Mutating a Minibinder Against a Core-Binding Domain Protein

The target is a core-binding (CB) domain-containing protein from Pseudomonadota.

Target sequence: MSFYRDLLTEQYGSEIGSIVGCGLDRLERKVSSIEIQEAVQFYEANKITINHEAINHRREAVANFVREQFY

Starting minibinder: SIKEKIEAAEQMIEGLEKELKNERENRANLKKQEKELKEKVKTASGDEKKYYRWQYIKTVYQILNIKANISYLIKDIRLLKRAVKKLEAQL

Here is the predicted structure of the unmutated complex.
């Protein structure tokens, strides 16, 4: 079910939809418009940091290593 | 040398397989935490409910990201193993 993901994506964009919206969808209960607003405000104030740089670096290092073996 | 390239690739595979094991354990722990937080959201009220709801949202997002990393690790290991097979054929 993706009701809150779709709702929040339309209103706030795909990042908030995928983080806040998906979380609300998994709670499997209705939340009020005030609760939705609170969740979005908490996200914006606390923004989750994911170590995407380390993951991307590893992926590129593996790809480059493999490429170098054959050129 | 070809043997040196194979050994380097196998060292990378070993490191990635260890990371994959760690990520799978972390995912299991986060899934347990998600289940516990979901129950706390159901039974809490007021400010406590707001706190657990935010913790639940964070946990779900962490699970999504760790699933993606597990998928990437599997693909990277597969790529390296395929490279090792090609290098072994050149011996």
């Amino acid at each position: 079910m993706s009701f809150y993901r779709d709702l929040l994506t339309e209103q706030y964009g795909s990042e908030i939809g995928s983080i806040v919206g998906c979380g609300l969808d998994r709670l499997e209960r209705k939340v009020s418009s005030i609760e939705i607003q609170e969740a979005v405000q908490f996200y914006e104030a606390n923004k989750i940091t994911i170590n995407h740089e380390a993951i991307n670096h590893r992926r590129e290092a593996v790809a480059n290593f493999v490429r170098e073996q054959f050129y | 040398s070809i043997k040196e390239k194979i050994e380097a690739a196998e060292q990378m595979i070993e490191g990635l397989e260890k990371e994959l094991k760690n990520e799978r354990e972390n995912r299991a722990n986060l899934k347990k935490q998600e289940k516990e937080l979901k129950e706390k959201v159901k039974t809490a009220s007021g400010d406590e409910k707001k706190y657990y709801r935010w913790q639940y949202i964070k946990t779900v997002y962490q699970i999504l990201n760790i699933k993606a990393n597990i998928s990437y690790l599997i693909k990277d290991i597969r790529l390296l193993k395929r490279a090792v097979k090609k290098l072994e054929a050149q011996l």

All structures and effects on binding described here are computed, and none has been tested by experiment.

The first mutant changes L to G at position 80, in the binder's second helix, and is predicted to bind much more weakly. L80 rests against target V62 and F65, whereas the glycine mutant cannot be placed reliably on the target. Glycine removes the hydrophobic side chain and makes a helix more flexible, and either effect could be responsible.

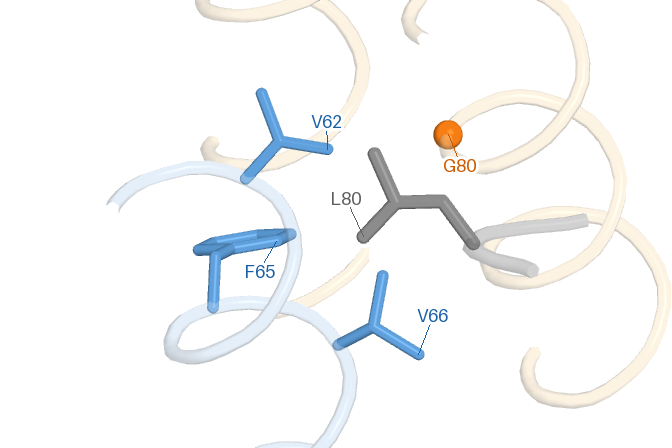
L to G at position 80, near target V62, F65 and V66, with the old side chain in gray, the new residue in orange and the target's residues in blue. Here and below, any dashes link polar atoms that lie close in one sampled model; the text counts only contacts that most of the models share.

Changing W to N at position 54, in the same helix, is expected to reduce affinity. The tryptophan spreads across target F42, Y43, N46 and I48, but asparagine reaches only F42. Binder Y56 also loses its hydrogen bond to the backbone of target R26. A small amide is probably a poor substitute for a broad ring on this largely nonpolar surface.

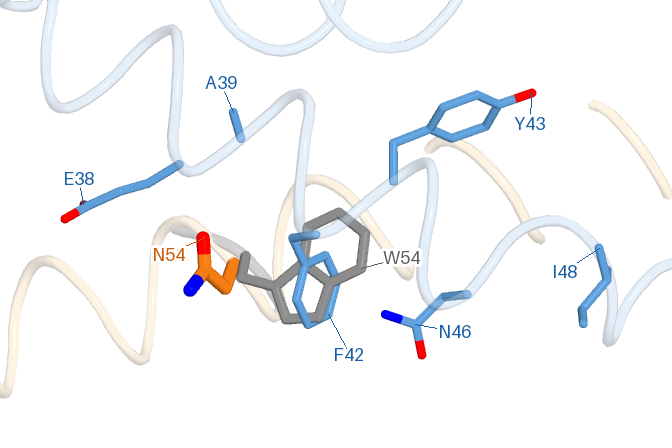
W to N at position 54, with target E38, A39, F42, Y43, N46 and I48.

The mutation N to I at position 65, midway along the second helix, is predicted to stabilize the complex. Asparagine touches target I50, and isoleucine keeps that contact while adding the adjacent loop residue T49. A branched hydrocarbon plausibly suits these neighbors better than an amide, which is costly to withdraw from water. The binder also shifts on the target: its R53 reaches target V31, and its E34 gives up a salt bridge to target R26. The gain may therefore reflect the whole rearrangement. This mutant becomes the running best, and further mutations are made in its shifted pose.

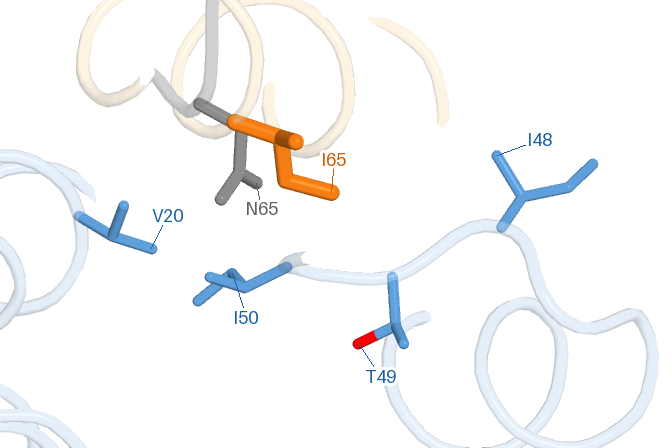
N to I at position 65, with the old binder laid onto the new pose beside target V20, I48, T49 and I50.

With L to P at position 64, the binder is far less likely to bind, by the model. In the running best, L64 lies against target V20, G23 and L24; with proline, no dependable arrangement of the complex emerges. Proline lacks the backbone NH needed for helical hydrogen bonding, so it probably distorts the second helix as well as giving up leucine's fit.

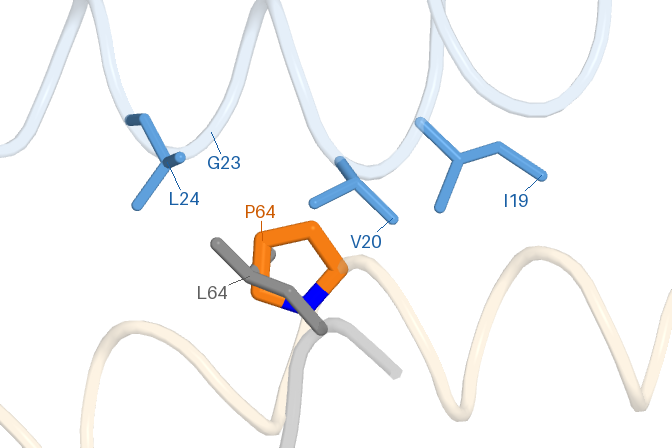
L to P at position 64, with the mutant laid onto the earlier design's pose beside target I19, V20, G23 and L24.

A mutant carrying Y to K at position 61 is predicted to bind far more weakly. This second-helix tyrosine sits among target V20, L24, V40 and Y43, and the lysine mutant finds no convincing position on the target. Exchanging a ring for a flexible, charged chain is likely to be costly in such hydrophobic surroundings.

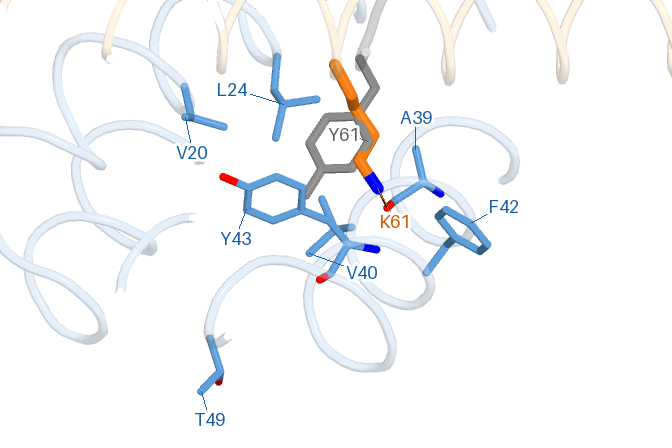
Y to K at position 61, with target V20, L24, A39, V40, F42, Y43 and T49.

In the first helix, L to F at position 16 is expected to leave affinity about the same. Leucine lies against target R58, and phenylalanine touches both R58 and V62. The site seems to have room for either hydrophobic side chain, but an added contact need not bring a benefit. The running best keeps its leucine.

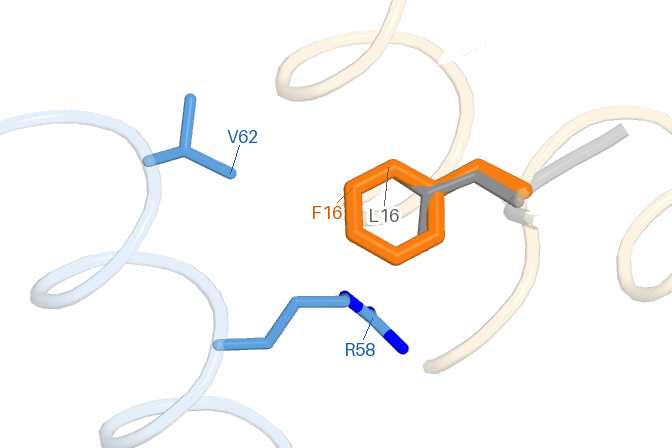
L to F at position 16, with target R58 and V62.

The same exchange in the second helix, L to F at position 64, is predicted to destabilize the complex. Phenylalanine meets target V20, G23 and L24 just as leucine does, and binder K67 even moves away from the like charge of target R26. These contacts do not explain the loss, though a rigid ring may fit the surface less comfortably than leucine.

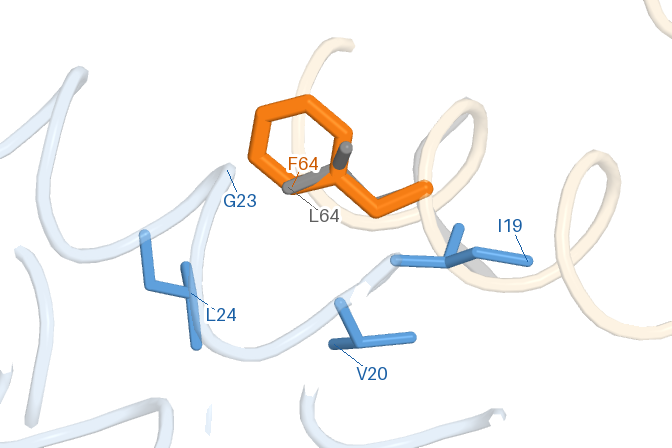
L to F at position 64, with target I19, V20, G23 and L24.

Replacing Y with S at position 61 is expected to reduce affinity sharply. Serine touches only target F42, abandoning tyrosine's contacts with V20, L24, V40 and Y43. Nearby, binder K58 loses touch with target Y43. Serine retains a hydroxyl group, but evidently cannot fill the space occupied by the ring.

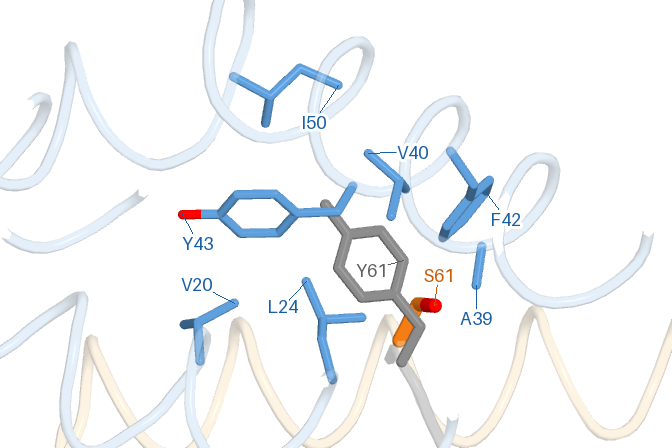
Y to S at position 61, with target V20, L24, A39, V40, F42, Y43 and I50.

The mutant with V to Y at position 60, also in the second helix, is predicted to bind much more tightly. Valine touches only target L27. Tyrosine keeps that contact, lies against target G23 and forms a hydrogen bond to its backbone. Because glycine has no side chain, it leaves an exposed stretch of helix that a ring can cover, which probably accounts for the gain. Binder Y61 loses its contact with target V20 and binder I57 its contact with target A39, but the balance is favorable. The mutant, carrying both I65 and Y60, becomes the running best.

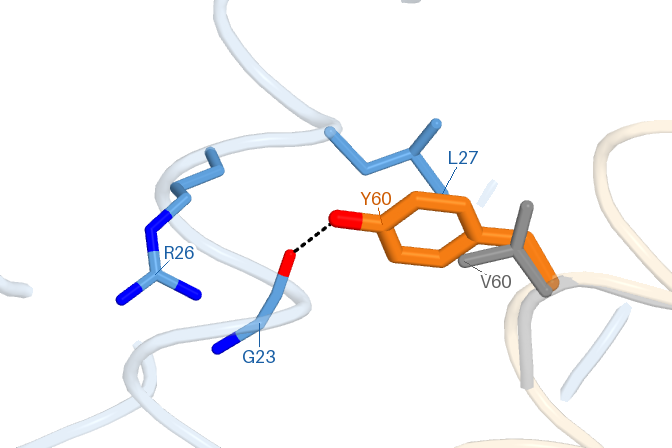
V to Y at position 60, with target G23, R26 and L27.

Next door, Y to M at position 61 makes the binder much less likely to bind, by the model. Tyrosine now contacts target L24, V40 and Y43, while methionine contacts L24, A39, F42 and Y43. The V40 contact disappears, as do the hydrogen bonds from binder K58 and Q62 to target Y43. Taken with the lysine and serine mutants, this suggests that hydrophobicity alone is insufficient and that the site depends on tyrosine's size and flat shape.

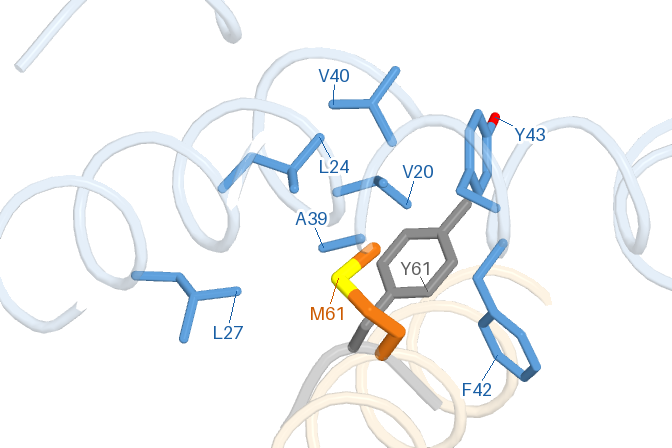
Y to M at position 61, with target V20, L24, L27, A39, V40, F42 and Y43.

Near the end of the second helix, L to K at position 87 is predicted to destabilize the complex greatly. Both side chains touch target F70, but a charged lysine is presumably a poorer partner for that ring. Contacts also change elsewhere: binder K5 and A9 reach F70, while binder K86 leaves it and binder L79 leaves target V62.

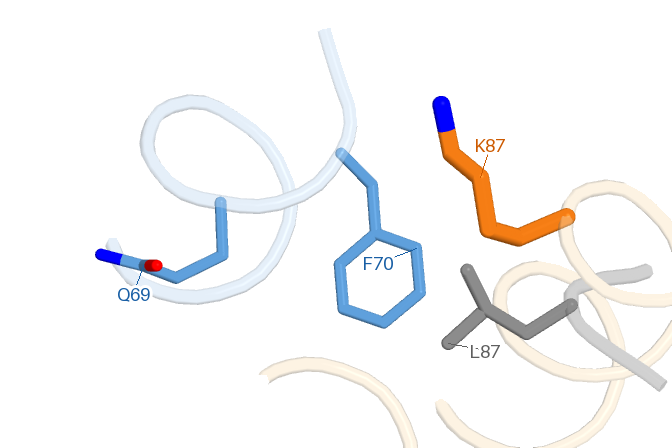
L to K at position 87, with target Q69 and F70.

A large drop in affinity is expected from K to M at position 5, near the start of the first helix. Lysine lies along target Q69 and donates a hydrogen bond to its backbone. Methionine preserves the contact but cannot donate that bond, and the distant hydrogen bond between binder Q62 and target Y43 is also lost. The lysine's amino group may help hold this end of the binder in place.

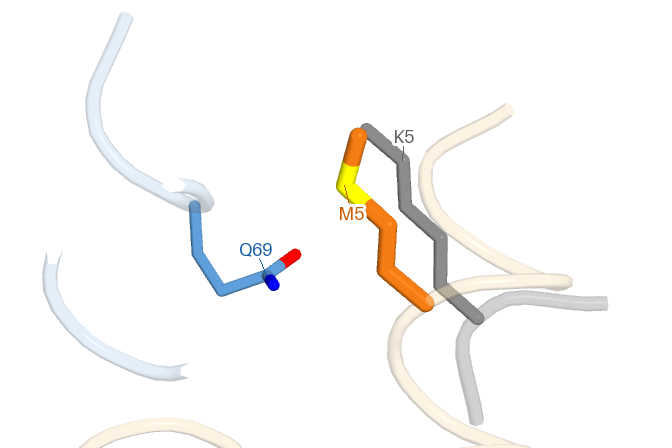
K to M at position 5, with target Q69.

The mutation L to M at position 87 gives a binder predicted to bind much more weakly. Methionine keeps leucine's contact with target F70 and adds Q69, so local contacts offer no clear explanation. Farther away, binder I65 leaves target T49 and binder Y72 leaves target I16. Since lysine also fares badly here, leucine's compact, branched shape may matter more than charge alone.

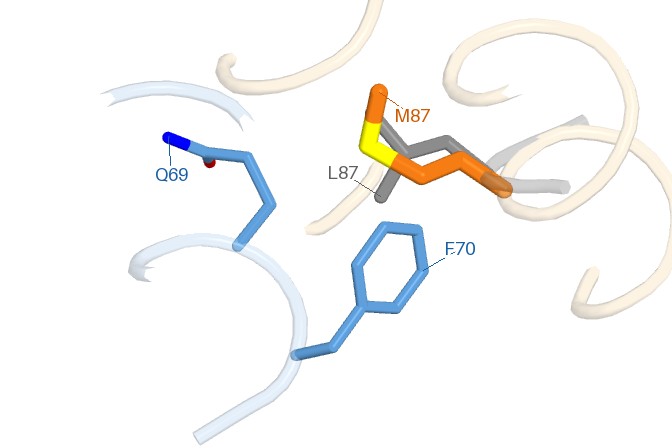
L to M at position 87, with target Q69 and F70.

By the model, the mutant with I to Q at position 57 is far less likely to bind. This second-helix isoleucine touches target V31 and E35, whereas glutamine lies against A39 and F42 in a shifted pose. Binder E34 regains its salt bridge with target R26, but binder K58 loses both its contact and its backbone hydrogen bond with target Y43. The nonpolar isoleucine probably helps set the helix's position on the target.

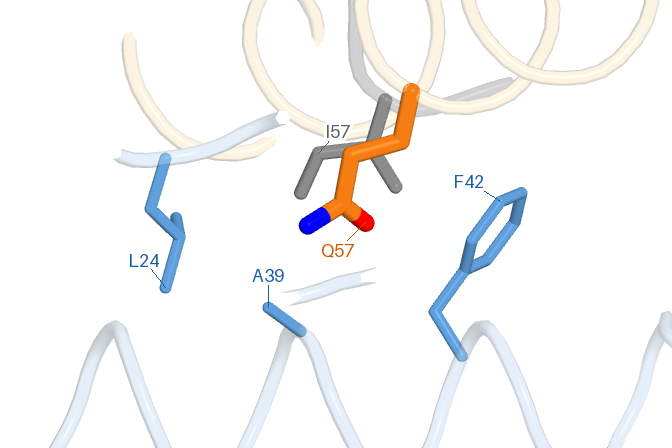
I to Q at position 57, with the old binder laid onto the new pose beside target L24, A39 and F42.

Substituting Y for K at position 75, in the second helix, is expected to reduce affinity. Lysine forms a salt bridge with target E15, while tyrosine makes no consistent contact with the target. The simplest reading is that a favorable charge pair is lost with nothing to replace it.

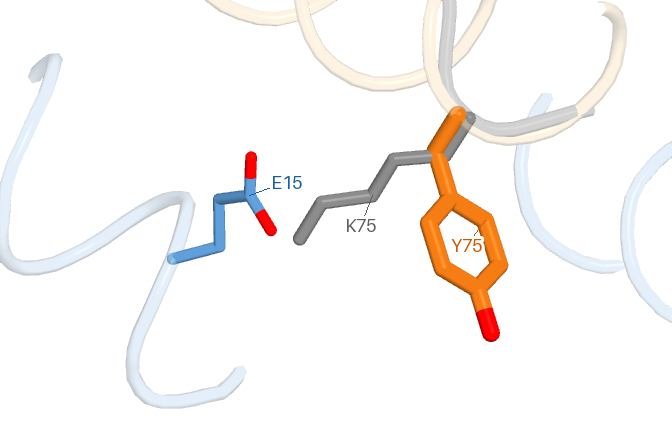
K to Y at position 75, with target E15.

One helical turn away, Y to L at position 72 is predicted to destabilize the complex severely. Both residues touch target E15, I16, I55 and R59, so the partners alone do not explain the result. However, binder S71 loses its hydrogen bond to target E15, and binder L79 loses contact with target V62. Tyrosine's longer, flatter side chain may seat the helix better among these mixed charged and nonpolar neighbors.

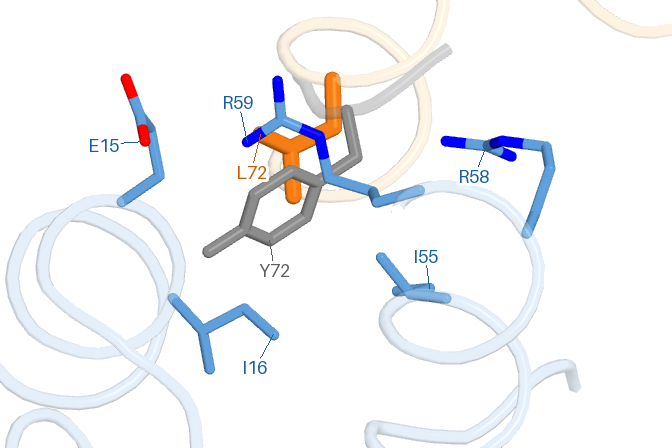
Y to L at position 72, with target E15, I16, I55, R58 and R59.

The best design overall carries N to I at position 65 and V to Y at position 60. It is predicted to bind much more tightly than the starting binder, and its interface is modeled with confidence.

Final minibinder: SIKEKIEAAEQMIEGLEKELKNERENRANLKKQEKELKEKVKTASGDEKKYYRWQYIKTYYQILIIKANISYLIKDIRLLKRAVKKLEAQL

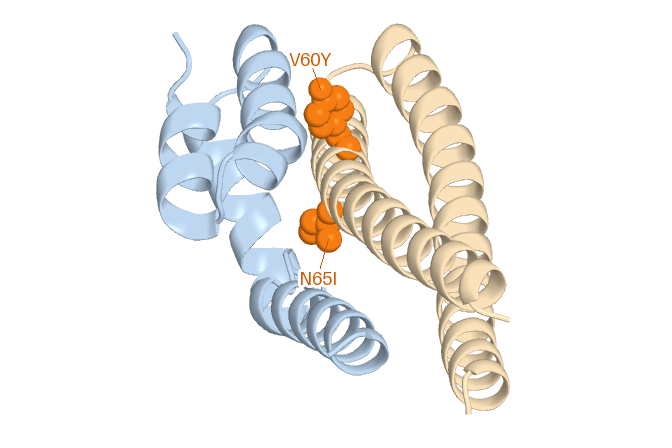
The whole final complex, with the target in pale blue, the binder in pale orange and the side chains that differ from the start as orange spheres.

For this target, the predictions favor a long, unbroken second helix whose side chains match their sites in shape as well as chemistry. Aromatic residues carry much of the interface: binder W54 against target F42, binder Y60 over target G23 and bonded to its backbone, binder Y61 among target L24, V40 and Y43, and binder Y72 between target I16 and I55. Branched hydrophobic residues suit the other nonpolar sites, with isoleucine at binder positions 57 and 65 and leucine at 64, 80 and 87. Lysine is favored at binder position 5, for the backbone of target Q69, and at 75, for the charge of target E15. Binder position 16 accepts either leucine or phenylalanine.

The predictions argue against glycine or proline in the binding helix, polar or charged residues at its hydrophobic sites, and smaller replacements for its interface rings. Even conservative hydrophobic exchanges at binder positions 64 and 87 are disfavored. Extra bulk looks most useful where the target leaves room for it and offers a hydrogen-bond partner, as it does at G23.